Engineer: An arginine projects from a helix at one end of this site, beside a patch of hydrophobic side chains. The target is a LuxR C-terminal-related transcriptional regulator from Klebsiella.

Target sequence: MGPDPRNFNQRVSLGRNDLLIRTFPRYNIRLFTNDKWIEYLIKTGLRIVLIADRLAQPLALYWKHRCQQILSIIYTSDTRNEIERKIHLSFLGQKDGRGYRQKLSAQEVLVLDLLLAEKSVKEIAQELQMAEKRIYAIKLSLQNKMGGRGKLNIILSG

Starting minibinder, 65 residues: MKVMYDLDKFDSRLSFLKLLESLKVGDSIKIGDVKYIVKEVIELKKDKSDKYKIVVLTDEESENQ

Backbone model:
């Protein structure tokens, strides 16, 4: 049993200039469709850098937009020069504002979460109190942002 | 034992993620011309993988403040 993340602040001597690096793996992407994974990290007050696969980019961008402490996302495809730049700027407190692919909307994250729970469109429509036609539209938008149907299927299969 | 890694000298076929997987508290990593010290590593357990990691880095100067 590893350390309990909820007690992180009490067990680590944190300097104000420290940088927290957190992996953001696609193989358990459902962990990142709600805010429980980040609540304890926010309490540290530390600047955060995520390490993500490009397939997870739209969801990682959603969180970077939503959370001011997330300064940058290092992708597994990044060059060493890009990694160096992102780490150095993050230690300076600079949020990476570079243009990336479209981030997910909040509705797309909700639909993604329920798709990852293997819910049908009909079940999702009932749960979110939306018409099925609207759920299909959100799913198509999500699919396009993820890079197409095949890439979405990779994310959904784990 | 403390290990010093150099991002430019790490095997070019390996991702930054694999370098992070090797880090232990007290290790250092050189990124460009700057050396960082690993202050904390938390491995968030999954049944099949330790890829959920939290690594806290500090530069040498900030560790003294």
């Amino acid at each position: 049993m590893g350390p309990d993340p909820r007690n992180f602040n009490q067990r680590v001597s944190l300097g104000r200039n420290d940088l927290l690096i957190r992996t953001f793996p696609r193989y358990n992407i459902r962990l990142f469709t709600n805010d429980k994974w980040i609540e304890y990290l926010i309490k540290t007050g530390l600047r955060i850098v995520l390490i993500a696969d490009r397939l997870a980019q739209p969801l990682a961008l959603y969180w970077k937009h939503r959370c001011q402490q997330i300064l940058s996302i290092i992708y597994t495809s990044d060059t060493r020069n890009e990694i160096e730049r992102k780490i150095h700027l993050s230690f300076l407190g600079q949020k990476d504002g570079r243009g990336y692919r479209q981030k997910l909307s909040a509705q797309e994250v909700l639909v993604l979460d329920l798709l990852l729970a293997e819910k049908s469109v009909k079940e999702i429509a009932q749960e979110l109190q939306m018409a099925e036609k609207r759920i299909y539209a959100i799913k198509l938008s999500l699919q396009n942002k993820m890079g197409g149907r095949g890439k979405l299927n990779i994310i959904l299969s784990g | 034992m403390k290990v010093m890694y150099d991002l430019d000298k790490f095997d070019s076929r390996l991702s930054f993620l694999k370098l992070l997987e090797s880090l232990k508290v007290g290790d250092s990593i050189k990124i460009g011309d700057v050396k960082y010290i690993v202050k904390e590593v938390i491995e968030l357990k999954k049944d099949k993988s330790d890829k959920y990691k939290i690594v806290v880095l500090t530069d040498e100067e900030s560790e003294n403040q």

How does the binder sit?

Analyst: Its early loop meets that arginine, target Arg80, its first helix lies against target Ile51, and its fourth strand pairs with the target strand running from Leu19 to Thr23. All structures and outcomes here are computed, with a prediction rather than an experiment deciding each comparison.

Engineer: What does L7M+L44S+L57N do to the starting design?

Analyst: Predicted affinity is much lower. Binder Leu57 pairs its backbone with target Leu19 and nestles against Ile21 and Phe91; polar Asn57 only touches target Asp18. Met7 scarcely reaches the target, Ser44 lets go of target Pro5, and the pose shifts. Any of these losses could contribute.

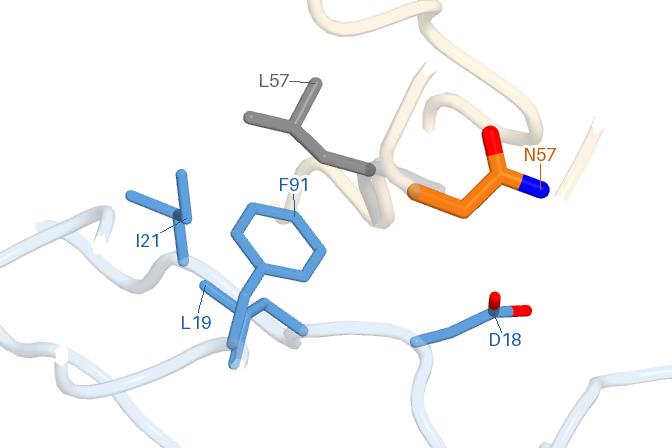
L57N near target Asp18, Leu19, Ile21 and Phe91, with the old side chain gray, the new one orange and target residues blue. Each close-up shows one of several predicted models, with close polar atoms joined by dashes; the discussion ignores those that don't recur across predictions.

Engineer: What about F16L+K51N?

Analyst: Predicted affinity is about the same. In the binder's helix, Phe16 spans target Ile51, Ile74 and Ile83, while the smaller Leu16 reaches only Ile51. Asn51 gives up a backbone hydrogen bond to target Thr23. New contacts elsewhere may compensate, and the starting design stays.

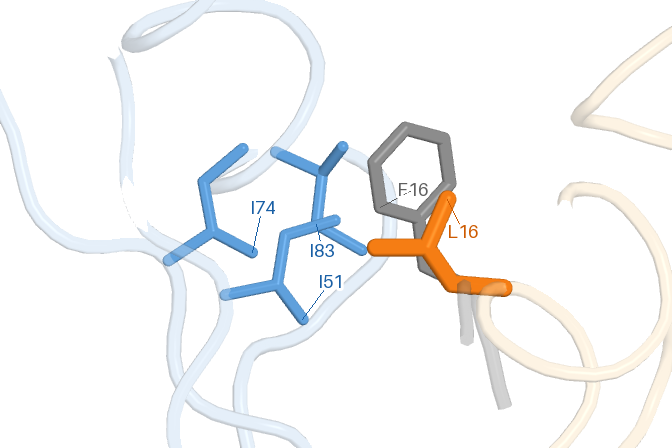
F16L beside target Ile51, Ile74 and Ile83.

Engineer: And L17I+I31K+V55L?

Analyst: That is predicted to impair binding severely. On the binder's second strand, Lys31 forms a salt bridge with target Glu84, but loses Ile31's contact with target Ile87 and its backbone bond to His88. Ile17 and Leu55 keep their predecessors' contacts, so the charge may be a poor trade for hydrophobic packing.

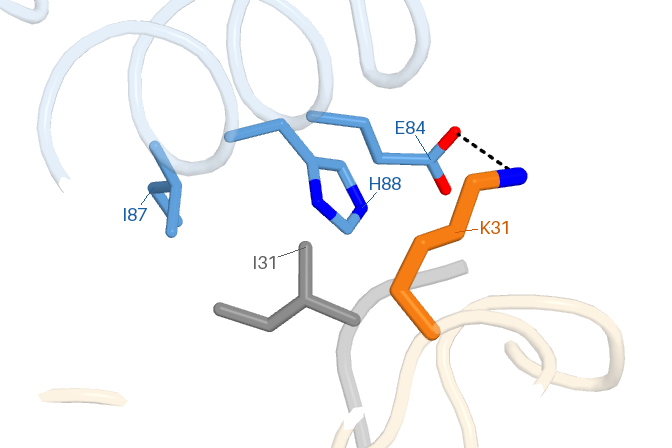
I31K with target Glu84, Ile87 and His88.

Engineer: How does L20R+K51E fare?

Analyst: Predicted affinity falls far, and no reliable pose emerges. Binder Leu20 normally rests against target Ile51, a hydrophobic neighbor that would suit arginine poorly. The loop's charge reversal comes with it, so the cause is uncertain.

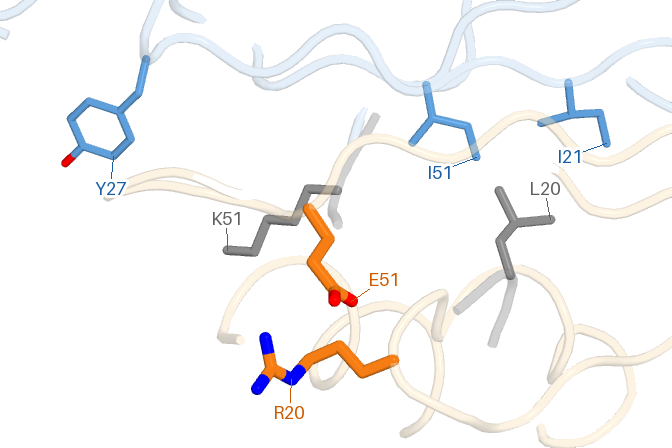
K51E and L20R with target Ile21, Tyr27 and Ile51.

Engineer: What happens with F16Y+E40D+K53Y?

Analyst: It is predicted to impair binding. Tyr16 brings a hydroxyl to the target's isoleucine patch and loses Ile74. Asp40 gains a salt bridge with target Arg11, and Tyr53 keeps the strand pairing with target Thr23, but several contacts with target His88 disappear.

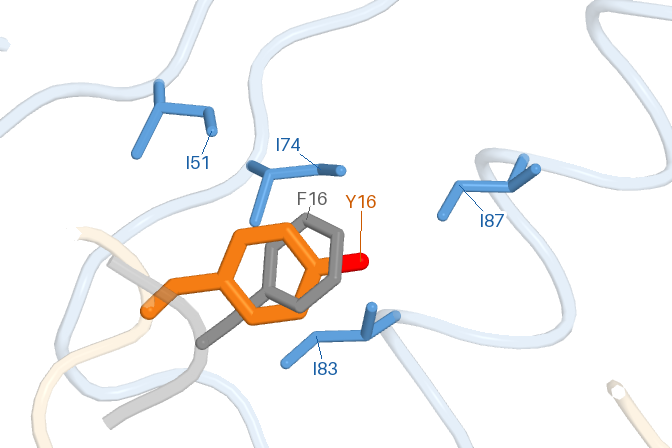
F16Y among target Ile51, Ile74, Ile83 and Ile87.

Engineer: And L57V+T58W, in the fourth strand?

Analyst: Predicted affinity is far lower, with the binder's placement uncertain. Valine may be too short to reach target Ile21 and Phe91 as Leu57 does, and tryptophan lacks the hydroxyl with which Thr58 bonds to target Asp18.

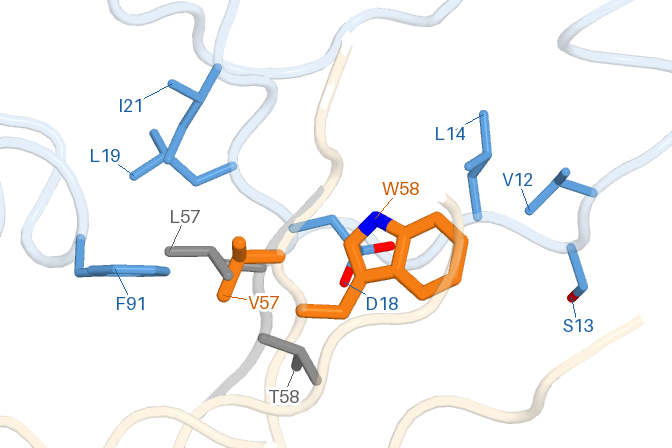
L57V and T58W near target Asp18, Leu19, Ile21 and Phe91.

Engineer: What does L7Y+E40M give?

Analyst: It is predicted to improve binding, making this the best design so far. Tyr7 lies against target Arg80 and Ile83, though without Leu7's backbone bond. Where Glu40 touches target Val12, Met40 reaches target Phe8 and Leu14, and binder Val56 adds target Leu20 and Leu46. A flexible, nonpolar side chain plausibly suits this surface, but the substitutions share the credit.

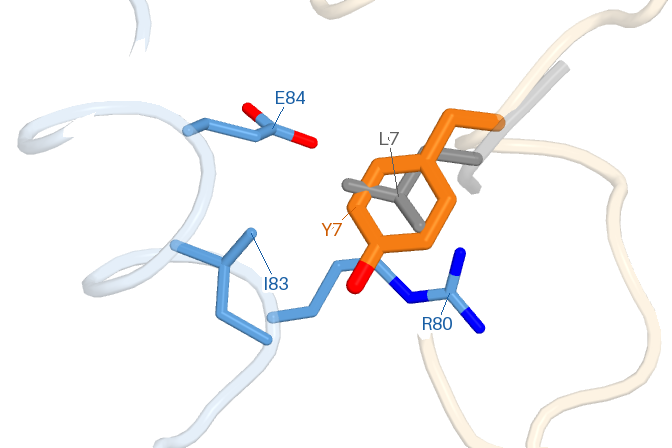
L7Y beside target Arg80, Ile83 and Glu84.

Engineer: Building on that, K39E+M40L?

Analyst: Predicted affinity drops steeply, leaving no trustworthy pose. Binder Lys39 makes a salt bridge with target Asp18 and a hydrogen bond to the backbone of target Ser13. Glutamate would probably repel Asp18, though the branched Leu40 may also fit poorly.

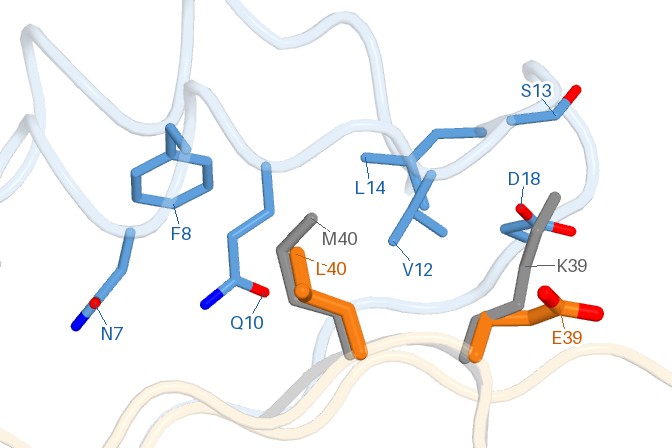
K39E and M40L near target Phe8, Val12, Ser13, Leu14 and Asp18.

Engineer: How about F10T+L14G+T58I?

Analyst: A large loss of affinity is predicted, and the contacts explain little of it. Thr10 keeps the backbone bond to target Arg80, while Ile58 touches target Asp18 without a hydrogen bond. Binder Leu14 has no lasting target contact, but glycine might loosen the binder just before its helix.

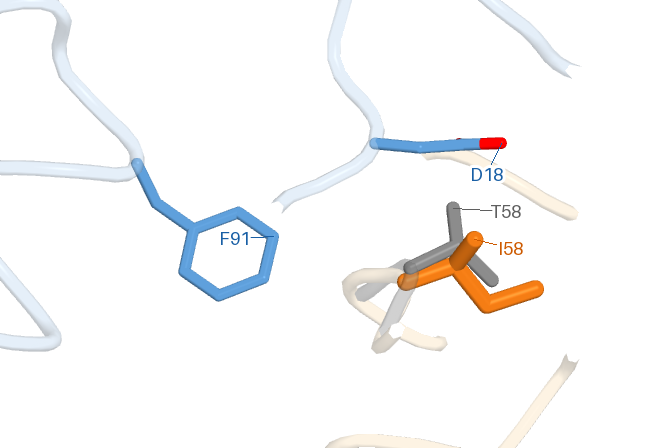
T58I with target Asp18 and Phe91.

Engineer: What about V34K+L44A+Y52D?

Analyst: Predicted affinity is higher, so this becomes the best design so far. In a binder loop, Tyr52 lies against target Thr23, Pro25 and Tyr27; Asp52 keeps Pro25, forms a salt bridge with Arg22 and hydrogen-bonds to Asn28. Small Ala44 settles against target Gly2 and Pro3, which suggests a closer fit than leucine's glancing one. Lys34 touches target His88 as valine does. The charge pairing is a plausible contributor, but it is not isolated.

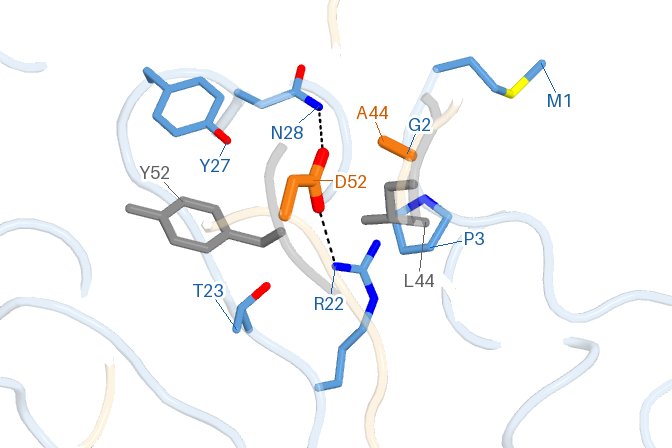
Y52D and L44A with target Gly2, Pro3, Arg22, Thr23, Tyr27 and Asn28.

Engineer: From there, D8N+T58I?

Analyst: Predicted affinity holds level, and neither is kept. Asn8 removes a negative charge near target Glu84 but loses the backbone bond to Arg80, effects that may cancel. Ile58 again gives up the hydrogen bond to target Asp18, which therefore looks dispensable.

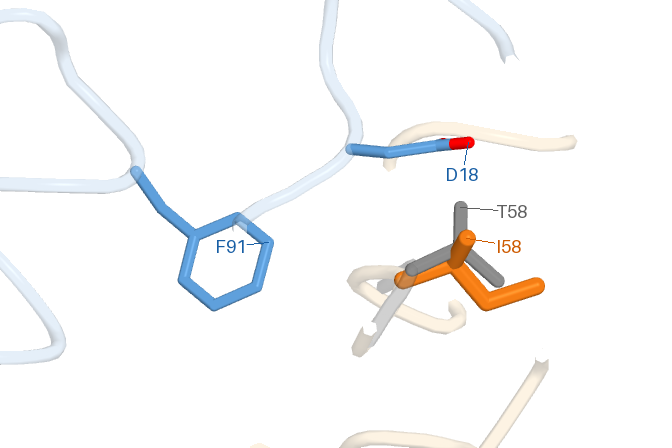
T58I beside target Asp18 and Phe91.

Engineer: And K34N+M40W+I54W?

Analyst: This variant is predicted to impair binding. Binder Ile54 fits among target Pro3, Pro5, Phe8, Leu20 and Arg22. Trp54 reaches target Leu41 but loses the prolines and Phe8, perhaps through its bulk. Trp40 keeps methionine's partners, Asn34 only grazes target His88, and hydrogen bonds to that histidine vanish.

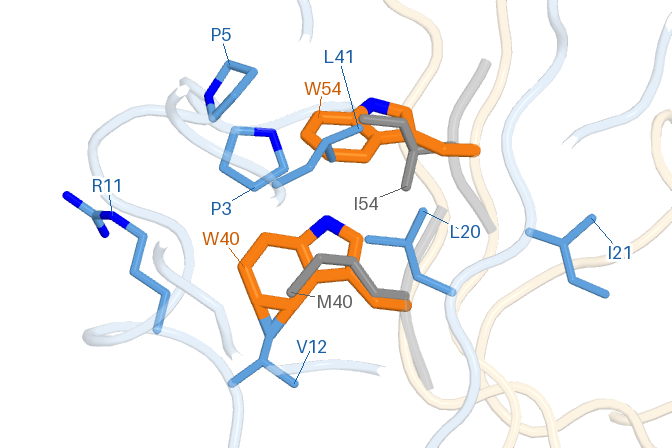
I54W and M40W near target Pro3, Pro5, Val12, Leu20 and Leu41.

Engineer: What does K53Y+V56W+T58V do?

Analyst: Predicted affinity is lower. Trp56 hydrogen-bonds to target Asp18 but loses Val56's contact with target Phe8, while Val58 cannot make threonine's bond to Asp18. Tyr53 preserves the strand pairing. Distant contacts with target Ile51, Arg80 and His88 also go, suggesting that the added bulk reseats the binder.

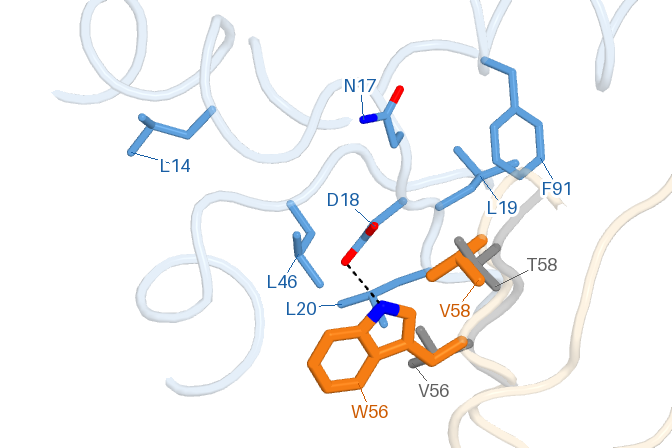
V56W and T58V with target Asp18, Leu20, Leu46 and Phe91.

Engineer: How does F10D+M40Y+T58W compare?

Analyst: Binding is predicted to weaken. Despite its complementary charge, Asp10 hardly meets target Arg80, and the backbone bonds from binder positions 8 and 10 are lost. Tyr40 reaches the same target Phe8 and Val12 as methionine, while Trp58 only brushes target Asp18 and Phe91.

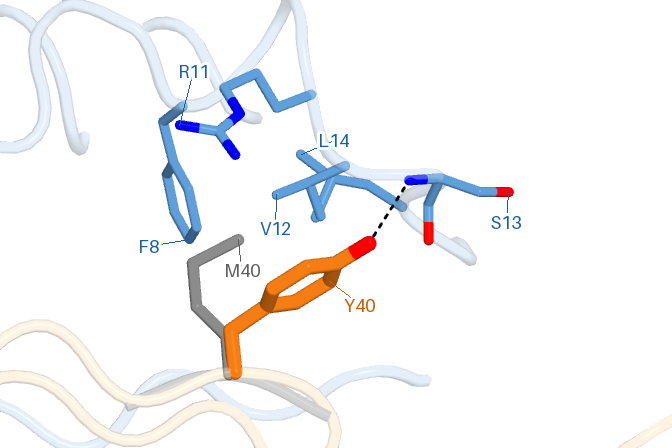
M40Y near target Phe8, Arg11, Val12, Ser13 and Leu14.

Engineer: What about L17T+A44N?

Analyst: Predicted affinity barely moves. Binder position 17 only skims the target with either side chain. Asn44 keeps alanine's contacts and adds a hydrogen bond to the backbone of target Met1, perhaps offset by lost packing at binder Ile54 and Val56.

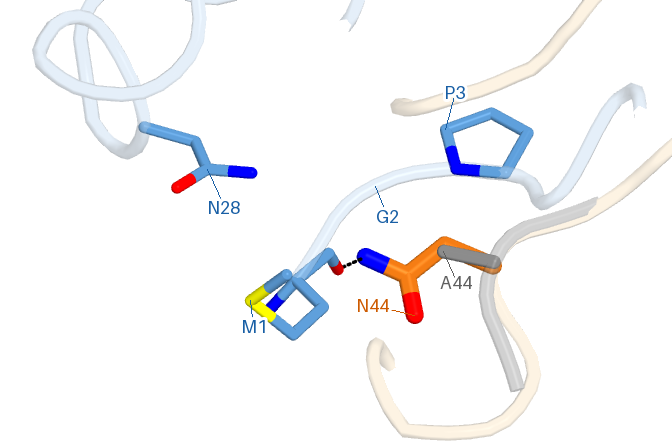
A44N with target Met1, Gly2, Pro3 and Asn28.

Engineer: And the pairing F10T+A44N?

Analyst: No real change in affinity is predicted. Asn44 behaves as before, and Thr10 keeps the backbone bond to target Arg80 while adding a side-chain one. Since F10T and T58I are each tolerated in other company, L14G is the likeliest cause of their earlier joint loss, although the background differs.

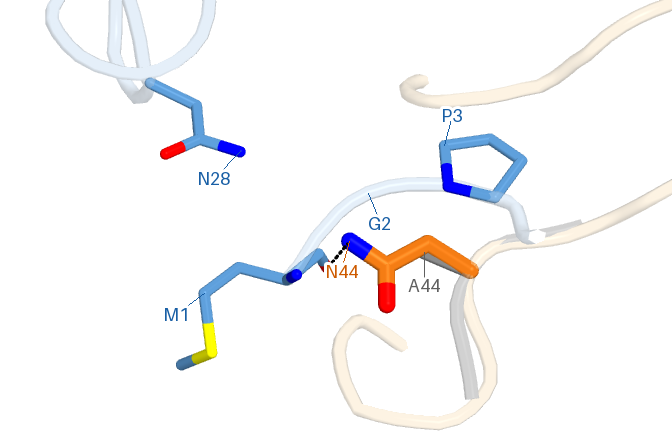
A44N near target Met1, Gly2, Pro3 and Asn28.

Engineer: What comes of D8N+K51S+D52E?

Analyst: Predicted affinity is essentially unchanged. Glu52 loses the salt bridge to target Arg22, but keeps Asn28 and reaches Gly2, Pro3 and Tyr27, so that bridge seems replaceable. Asn8 retains its backbone bond to target Arg80 here, while Ser51 loses the one to target Thr23.

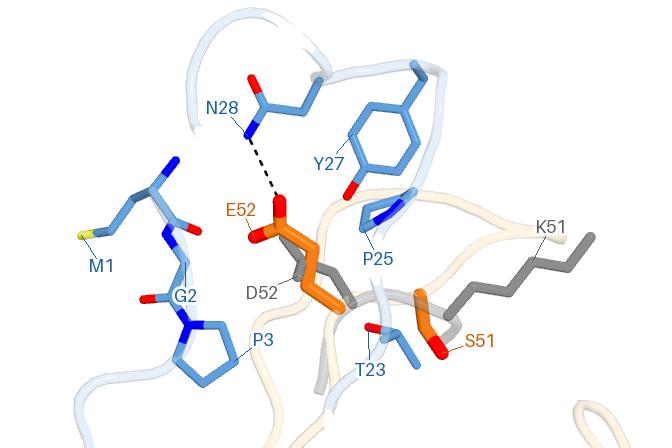
D52E and K51S with target Gly2, Pro3, Thr23, Pro25, Tyr27 and Asn28.

Engineer: And S49K+K51S+S62F?

Analyst: It is predicted to bind about equally well. Lys49 leans on target Tyr27 in place of serine's hydrogen bond, Ser51 keeps the backbone bond to target Thr23, and Phe62, in the binder's second helix, touches target Asn17. These peripheral positions appear tolerant.

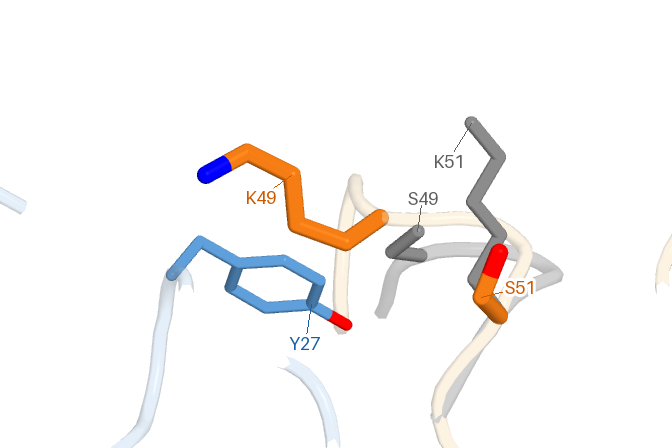
K51S and S49K beside target Tyr27.

Engineer: Which design is best overall?

Analyst: The one carrying L7Y+V34K+E40M+L44A+Y52D, with higher predicted affinity than the start and a confidently modelled interface.

Final sequence: MKVMYDYDKFDSRLSFLKLLESLKVGDSIKIGDKKYIVKMVIEAKKDKSDKDKIVVLTDEESENQ

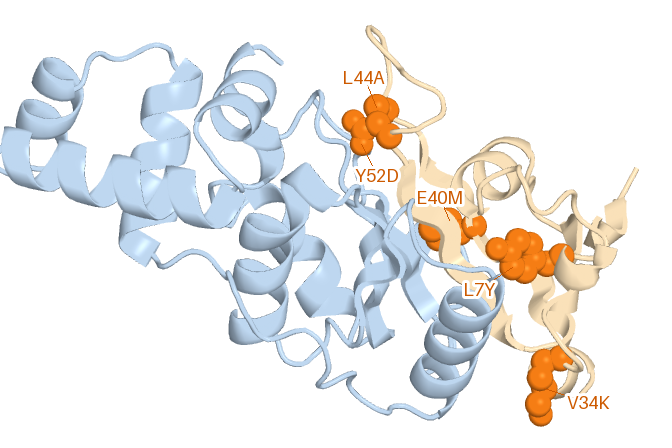
The final complex, with the target pale blue, the binder pale orange and the side chains that differ from the start as orange spheres.

Engineer: So what does this target want from a binder?

Analyst: The predictions favor a strand whose backbone, at binder positions 53, 55 and 57, pairs with target Thr23, Ile21 and Leu19, with moderately sized hydrophobic side chains at Ile54, Val56 and Leu57. Beside it, they favor flexible Met40 against target Phe8 and positive Lys39 opposite target Asp18.

Elsewhere, they favor hydrophobic residues at binder positions 16 and 20 facing target Ile51, Ile31 and Tyr36 holding target His88, and a loop carrying Tyr7 that offers its backbone to target Arg80. Small Ala44 or Asn44 and acidic Asp52 or Glu52 suit the binder's other end.

They disfavor charges at binder positions 20 and 31, an acid at 39, glycine at 14, tryptophan at 54 or 56, and a shorter or polar residue at 57. Every variant combines substitutions, so each of these preferences remains an inference.